Q: The target is a DUF4240 domain-containing protein from Actinomycetes.

Target sequence: MTDDGRRDLARMRASARVWPELRCEPGPDAGFPEDVNFERRAEVLRALQHDRRPGDLELVRWLLAQEVAQCRRSWGLAEETQLAGYLLAEYRQVEDVWLQWDLKSANFDTQCGYDGLYLVAAGVTATIEFVRASEHADRDAVLAYLHNADGVPEWSEPELAAWFAARREWFPATPG

Starting minibinder sequence: MRRALYRLIKRLRRKYPKYSREEIIEEAIEVVKFYLDLTEEEIEEIREILEEVLDEVEEEEAAQ

Structure prediction before any mutation:
């Protein structure tokens, strides 16, 4: 985490008009379409890791959406992309299942390496009930993903609790 | 590549606990094909890696 990340975070909290400065944006070199703002967003995410606030929900949603855009244009799964997903998960909102699915399904590396438990952060049962009642285009795909072949939920509430404990250990709120 | 295939195999084993070894490998190949535009030769290379990965996963499961 750098002073630049903390300054960008403060600016983004003060005004949503700042957010486009950090949007996922391809560089001028089409042969290597790297997101020119990936590192700036990563520094903001690391600043959020150590100073997340209840009012940051919409900002964290926006940051994860930029990670989705980046992953759809490239391959890989960065540590900071996983951090963005974890920060959103801690808000425990069922409706964020769709954004988490967008990331999970964005490329081969995210499909294989991004934990399915991100999708059920608000609760296994609560998320399944929310998805089942939804008219979202991805409804059936997500429902299938959240259950095993026998129709039983893929993950349990105790597994979710253990997953959060592990994620908090991997992305500790306290520096050092 | 191998770490991604390892994670994929573990997930598929959990999702389809009654699938045979061959059924798990074919499911994994379908995921690979969905995301990657591979030649038949490259798919066979991936299949060999998947067989090795599945051996590792089975050994892990037996040790638990």

All structures and binding outcomes here come from computation rather than measurement.

What happens when the binder takes Met1 to Asn, Leu5 to Arg and Leu36 to Ile?

A: The variant ranks far lower, so the starting design remains the parent sequence. In the parent, binder Met1 and Leu36, both in loops, rest against target Phe108, while Leu5 in helix 1 grazes it. The variant cannot be placed reliably on the target. Polar and charged groups may suit that aromatic ring poorly, but no single mutation can be blamed.

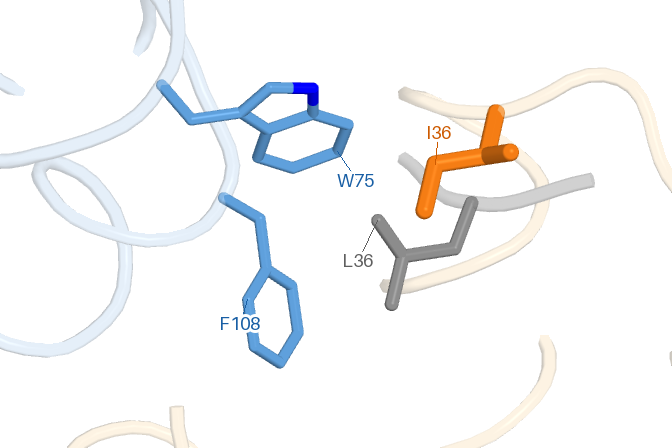
Binder Leu36 to Ile, with the old side chain in gray, the new one in orange, and target Trp75 and Phe108 in blue. In every panel, a dashed line is a polar contact in that particular model; some don't hold up in repeat predictions, and the text doesn't count them.

Q: What about Arg11 to Met, Tyr16 to Arg and Leu36 to Met?

A: Together they are predicted to weaken binding greatly, and none is kept. Binder Arg11 lies against target Tyr145, and binder Tyr16 against target Ala149; their replacements make only glancing contact. Binder Met36 reaches target Trp75 as well as Phe108, but binder Lys15 trades its hydrogen bonds with the backbone of target Ala144 and Ala149 for contact with Tyr145. The losses seem to outweigh the gains.

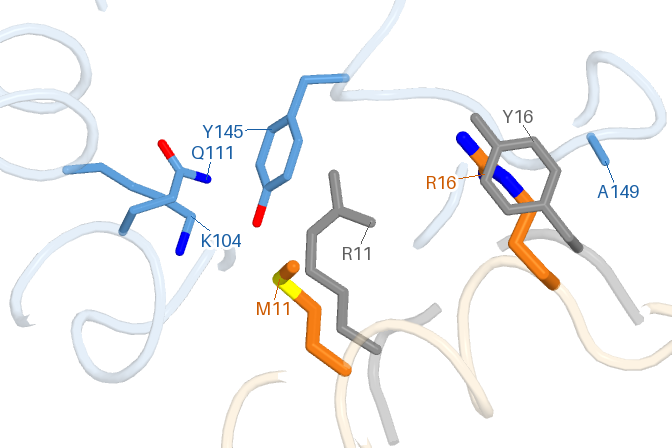
Binder Arg11 to Met and Tyr16 to Arg, with target Lys104, Gln111, Tyr145 and Ala149.

Q: How does Arg14 to Asn fare alone?

A: Predicted affinity is much lower, so Arg14 stays. From binder helix 1, the arginine forms salt bridges with target Glu154 and Glu159 and hydrogen-bonds to the Glu154 backbone. The variant has no dependable bound structure, but asparagine is neutral and probably too short to span this acidic patch.

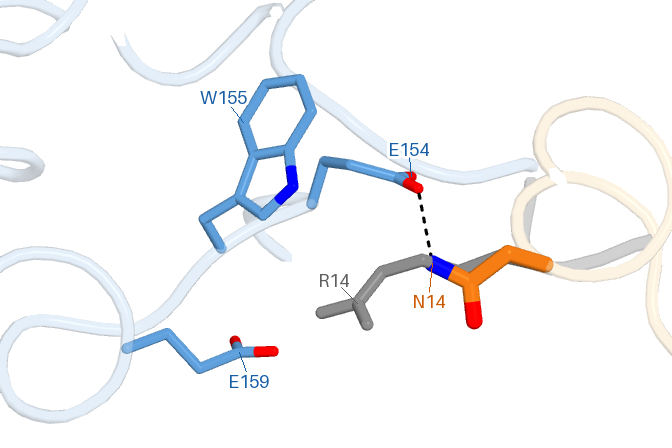
Binder Arg14 to Asn, with target Glu154, Trp155 and Glu159.

Q: And its neighbour, Lys15 to Glu?

A: This is expected to be a far weaker binder and is dropped. Binder Lys15, at the end of helix 1, hydrogen-bonds to the backbone of target Ala144 and His147, leans on Asn148, and makes a main-chain hydrogen bond with Ala149. Where the variant sits is uncertain. Lysine can donate hydrogen bonds to backbone carbonyls and glutamate cannot, which may explain the loss.

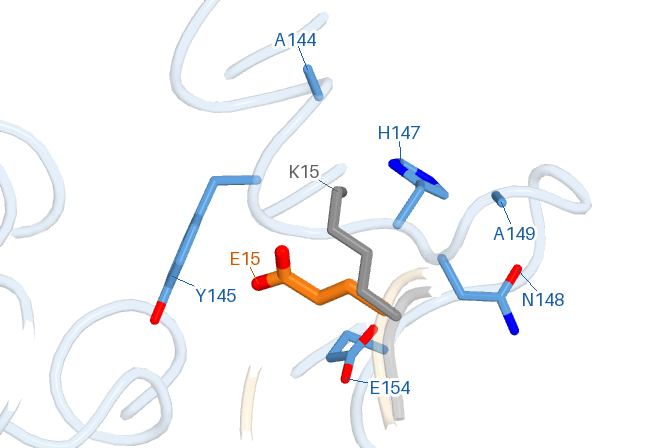
Binder Lys15 to Glu, overlaid on the parent's pose, with target Ala144, His147, Asn148 and Ala149.

Q: The next round combines Arg7 to Lys, Lys15 to Leu and Tyr35 to Asn. What is the result?

A: It is far inferior by the score, leaving the parent sequence unchanged. In the parent, binder Arg7 contacts target Cys112 and Gly113 and pairs with Asp115. Binder Tyr35, in helix 2, nestles among target Ser105, Asn107, Phe108 and Gln111. Both are replaced along with the Lys15 amine, and without a trustworthy model of the complex their effects cannot be separated.

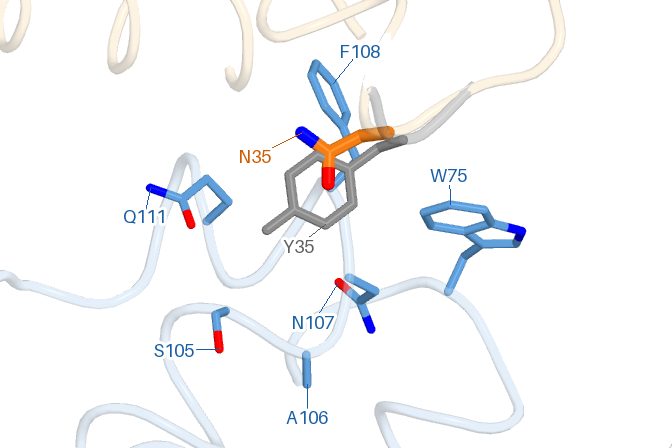
Binder Tyr35 to Asn, overlaid on the parent's pose, with target Ser105, Asn107, Phe108 and Gln111.

Q: What does Tyr35 to Ile do by itself?

A: It ranks far lower, and tyrosine is retained. Besides packing broadly, binder Tyr35 hydrogen-bonds to target Gln111 and the backbone of Ser105. The variant's contacts are unresolved, but isoleucine offers neither a flat ring nor a hydroxyl, suggesting that hydrophobicity alone is insufficient here.

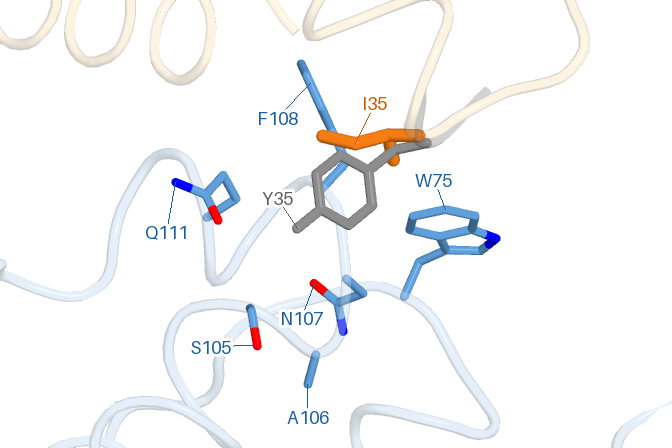
Binder Tyr35 to Ile, superimposed on the parent's pose, with target Ser105, Asn107, Phe108 and Gln111.

Q: And Lys15 to Ile alone?

A: Binding is predicted to weaken sharply, so the parent sequence stands. No convincing bound arrangement emerges. Like glutamate, isoleucine lacks the long, amine-tipped side chain that reaches the backbone of target Ala144 and His147. The earlier loss at binder position 15 therefore probably reflects more than an added negative charge.

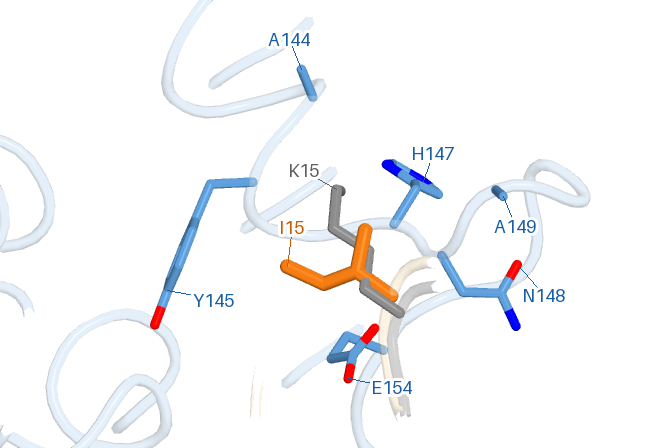
Binder Lys15 to Ile, superimposed on the parent's pose, with target Ala144, His147, Asn148 and Ala149.

Q: What comes of Val32 to Ala?

A: It ranks higher and becomes the parent sequence. Either residue, in binder helix 2, touches target Phe108, and with alanine present binder Leu8 meets that ring too. The smaller side chain may let Phe108 settle more snugly between the binder's helices.

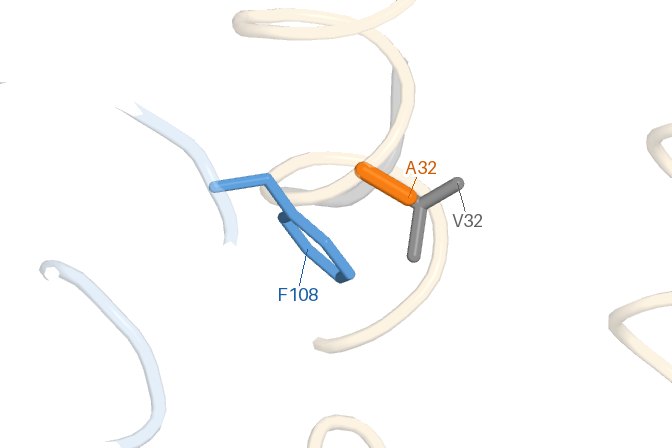
Binder Val32 to Ala, with target Phe108.

Q: On that parent, how do Lys15 to Gly, Val31 to Arg and Tyr35 to Asn fare?

A: Predicted affinity is far lower, and all three are discarded. Binder Val31 also lies against target Phe108, so arginine would bring a bulky, charged group to a nonpolar contact. The variant's position is unclear, however, and the loss of binder Lys15 and Tyr35, each sensitive to replacement alone, could account for the result.

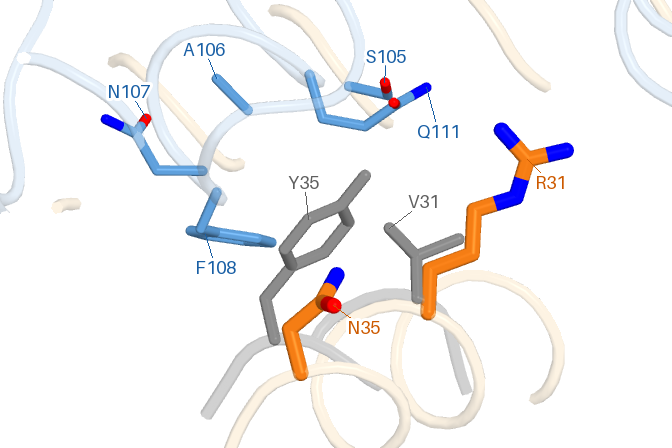
Binder Tyr35 to Asn and Val31 to Arg, overlaid on the parent's pose, with target Ser105, Asn107, Phe108 and Gln111.

Q: What about reversing a charge with Arg11 to Glu?

A: That is predicted to strengthen binding, and it joins Ala32 in the parent sequence. Beforehand, binder Arg11 in helix 1 contacts target Tyr145 and Trp155 and forms a salt bridge with Glu154. Glutamate pairs with target Lys104 instead, while packing against Tyr145 and hydrogen-bonding to it. Both charges thus find a partner, but the Lys104 pairing appears to fit better.

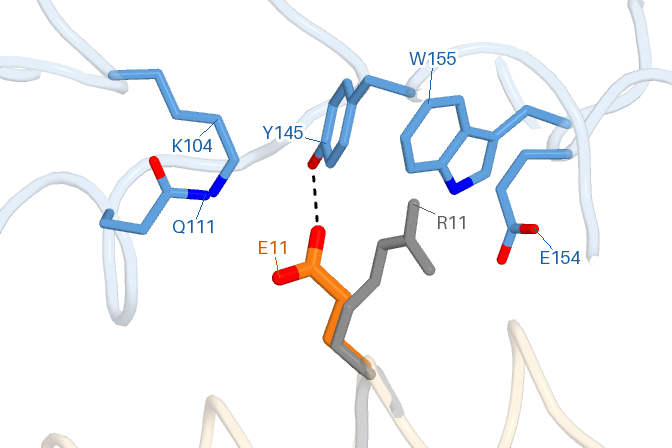
Binder Arg11 to Glu, with target Lys104, Tyr145, Glu154 and Trp155.

Q: How does Leu36 to Asp compare?

A: It is inferior by the score, so leucine stays. Binder Leu36 covers part of target Phe108, whereas aspartate makes no lasting contact, and binder Met1 also loses touch with the ring. A short carboxylate probably prefers water to this aromatic surface.

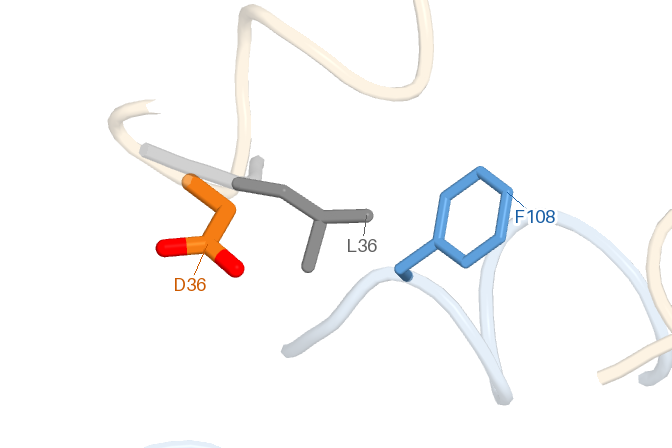
Binder Leu36 to Asp, with target Phe108.

Q: What is the effect of Ala4 to Phe?

A: The variant is expected to be a much weaker binder and is set aside. Binder Ala4, in helix 1, sits against target Cys112. With phenylalanine, the complex cannot be modelled with confidence; the likeliest reading is that a large ring overcrowds a space suited to a small side chain.

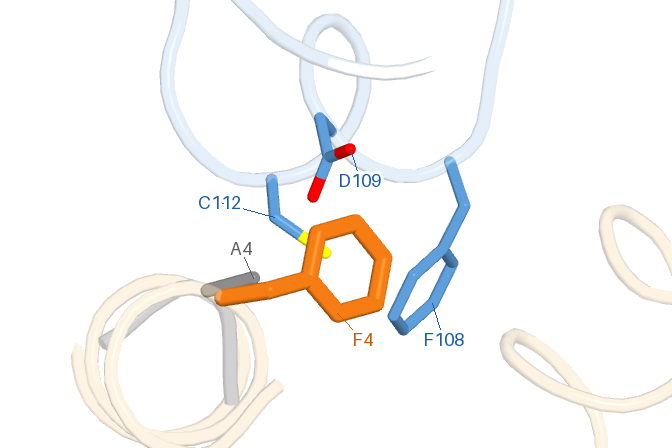
Binder Ala4 to Phe, overlaid on the parent's pose, with target Phe108, Asp109 and Cys112.

Q: And Glu27 to Lys?

A: Predicted affinity is essentially unchanged, and the parent sequence keeps Glu27. Neither side chain at this position in binder helix 2 contacts the target consistently, which plausibly explains why reversing its charge matters so little.

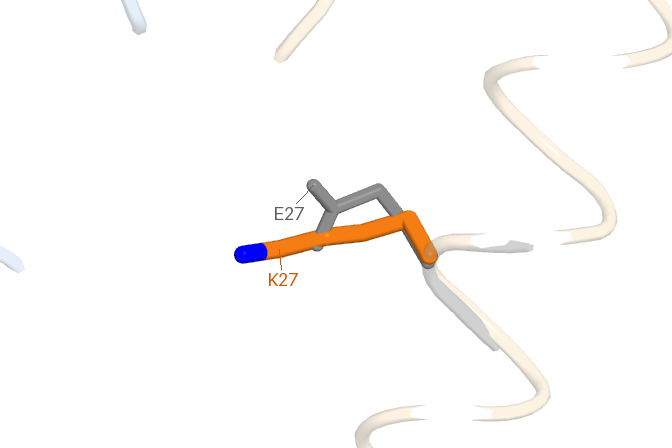
Binder Glu27 to Lys, with no target residue near enough to draw.

Q: What happens in the round with Ala4 to Ser, Arg7 to Tyr and Glu51 to Lys?

A: The combination is superior by the score, and all three enter the parent sequence. Binder Ser4 keeps the contact with target Cys112, adds packing against Phe108 and hydrogen-bonds to Asp109. Unlike phenylalanine, serine is apparently small enough to fit. Binder Tyr7 rests on target Gly113, where arginine hydrogen-bonds to the backbone. Binder position 51, in helix 3, has no persistent target contact either way. The serine's hydrogen bond is an appealing explanation, but no variant isolates it.

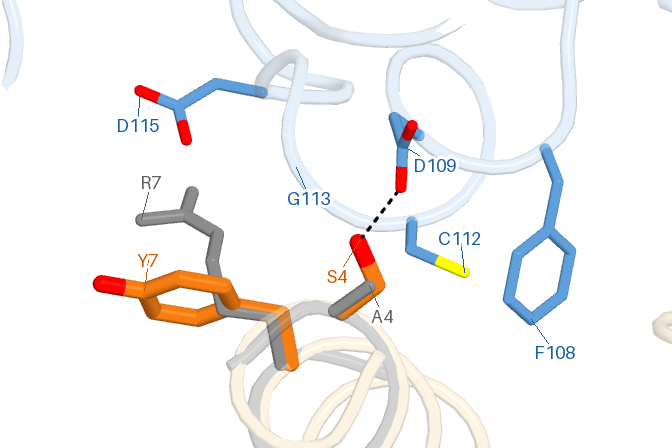
Binder Ala4 to Ser and Arg7 to Tyr, with target Phe108, Asp109, Cys112, Gly113 and Asp115.

Q: What about Leu8 to Glu, Glu11 to Asp and Lys18 to Ala?

A: That variant ranks far lower and is not carried forward. In the parent, binder Leu8 packs against target Phe108 and Cys112, binder Glu11 reaches target Lys104 and Tyr145, and binder Lys18 only brushes target Asp150. The new contacts cannot be established. A charge in the nonpolar patch and a shorter reach at position 11 could both contribute.

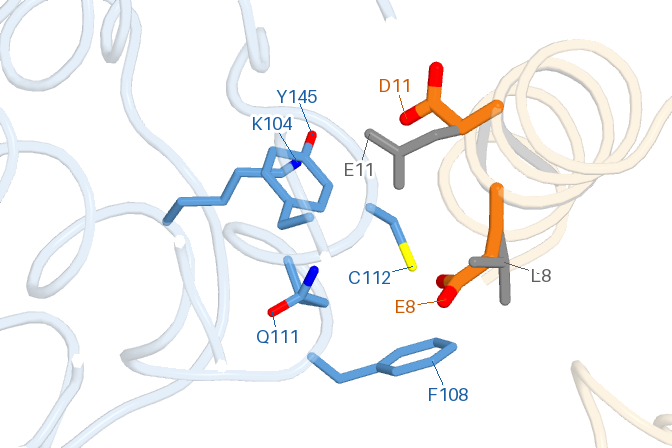
Binder Leu8 to Glu and Glu11 to Asp, superimposed on the parent's pose, with target Lys104, Phe108, Cys112 and Tyr145.

Q: How does Arg14 to Ile fare?

A: It is predicted to weaken binding, so arginine remains. Binder Ile14 merely skims target Asn148 and Glu154, losing the salt bridges to Glu154 and Glu159 and the backbone hydrogen bond. Together with the asparagine result, this suggests that the site favors a long, positively charged side chain.

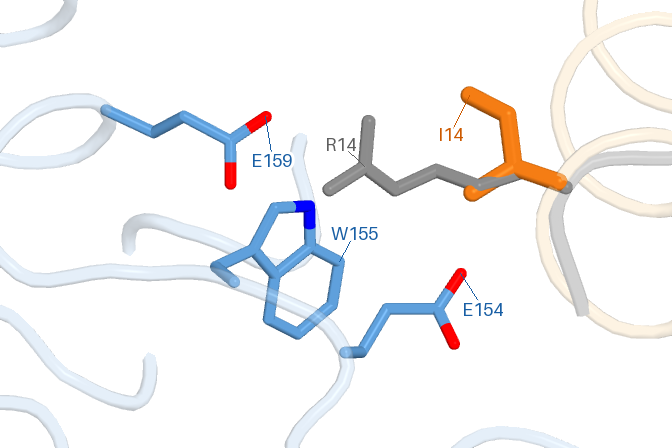
Binder Arg14 to Ile, with target Glu154, Trp155 and Glu159.

Q: Which design ranks highest overall?

A: The one carrying Ala4 to Ser, Arg7 to Tyr, Arg11 to Glu, Val32 to Ala and Glu51 to Lys. It ranks far higher than the start, and its interface is predicted with confidence.

Final sequence: MRRSLYYLIKELRRKYPKYSREEIIEEAIEVAKFYLDLTEEEIEEIREILKEVLDEVEEEEAAQ

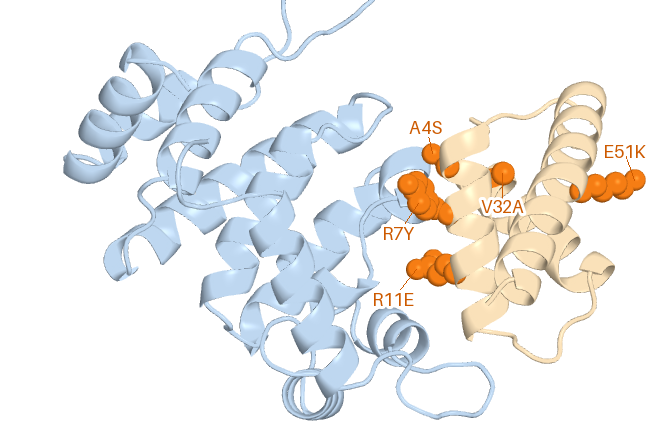
The whole final complex, with the target in pale blue, the binder in pale orange and side chains that differ from the start as orange spheres.

Q: What does this target want from a binder?

A: The predictions favor a largely nonpolar cradle for target Phe108, built from binder Leu5, Leu8, Val31, Ala32, Tyr35 and Leu36. Alanine is preferred to valine at position 32, and tyrosine at 35 supplies both a ring and hydrogen bonds. Binder position 4 appears to need a small residue; serine there and tyrosine at 7 fit well, though they are supported only as part of a combination.

Around that patch, the models favor specific polar partners: binder Glu11 for target Lys104 and Tyr145, binder Arg14 for target Glu154 and Glu159, and binder Lys15 for the target backbone at Ala144 and His147. They disfavor a bulky ring at binder position 4, aspartate at 36, shorter neutral residues at 14, and every tested replacement of Lys15 or Tyr35.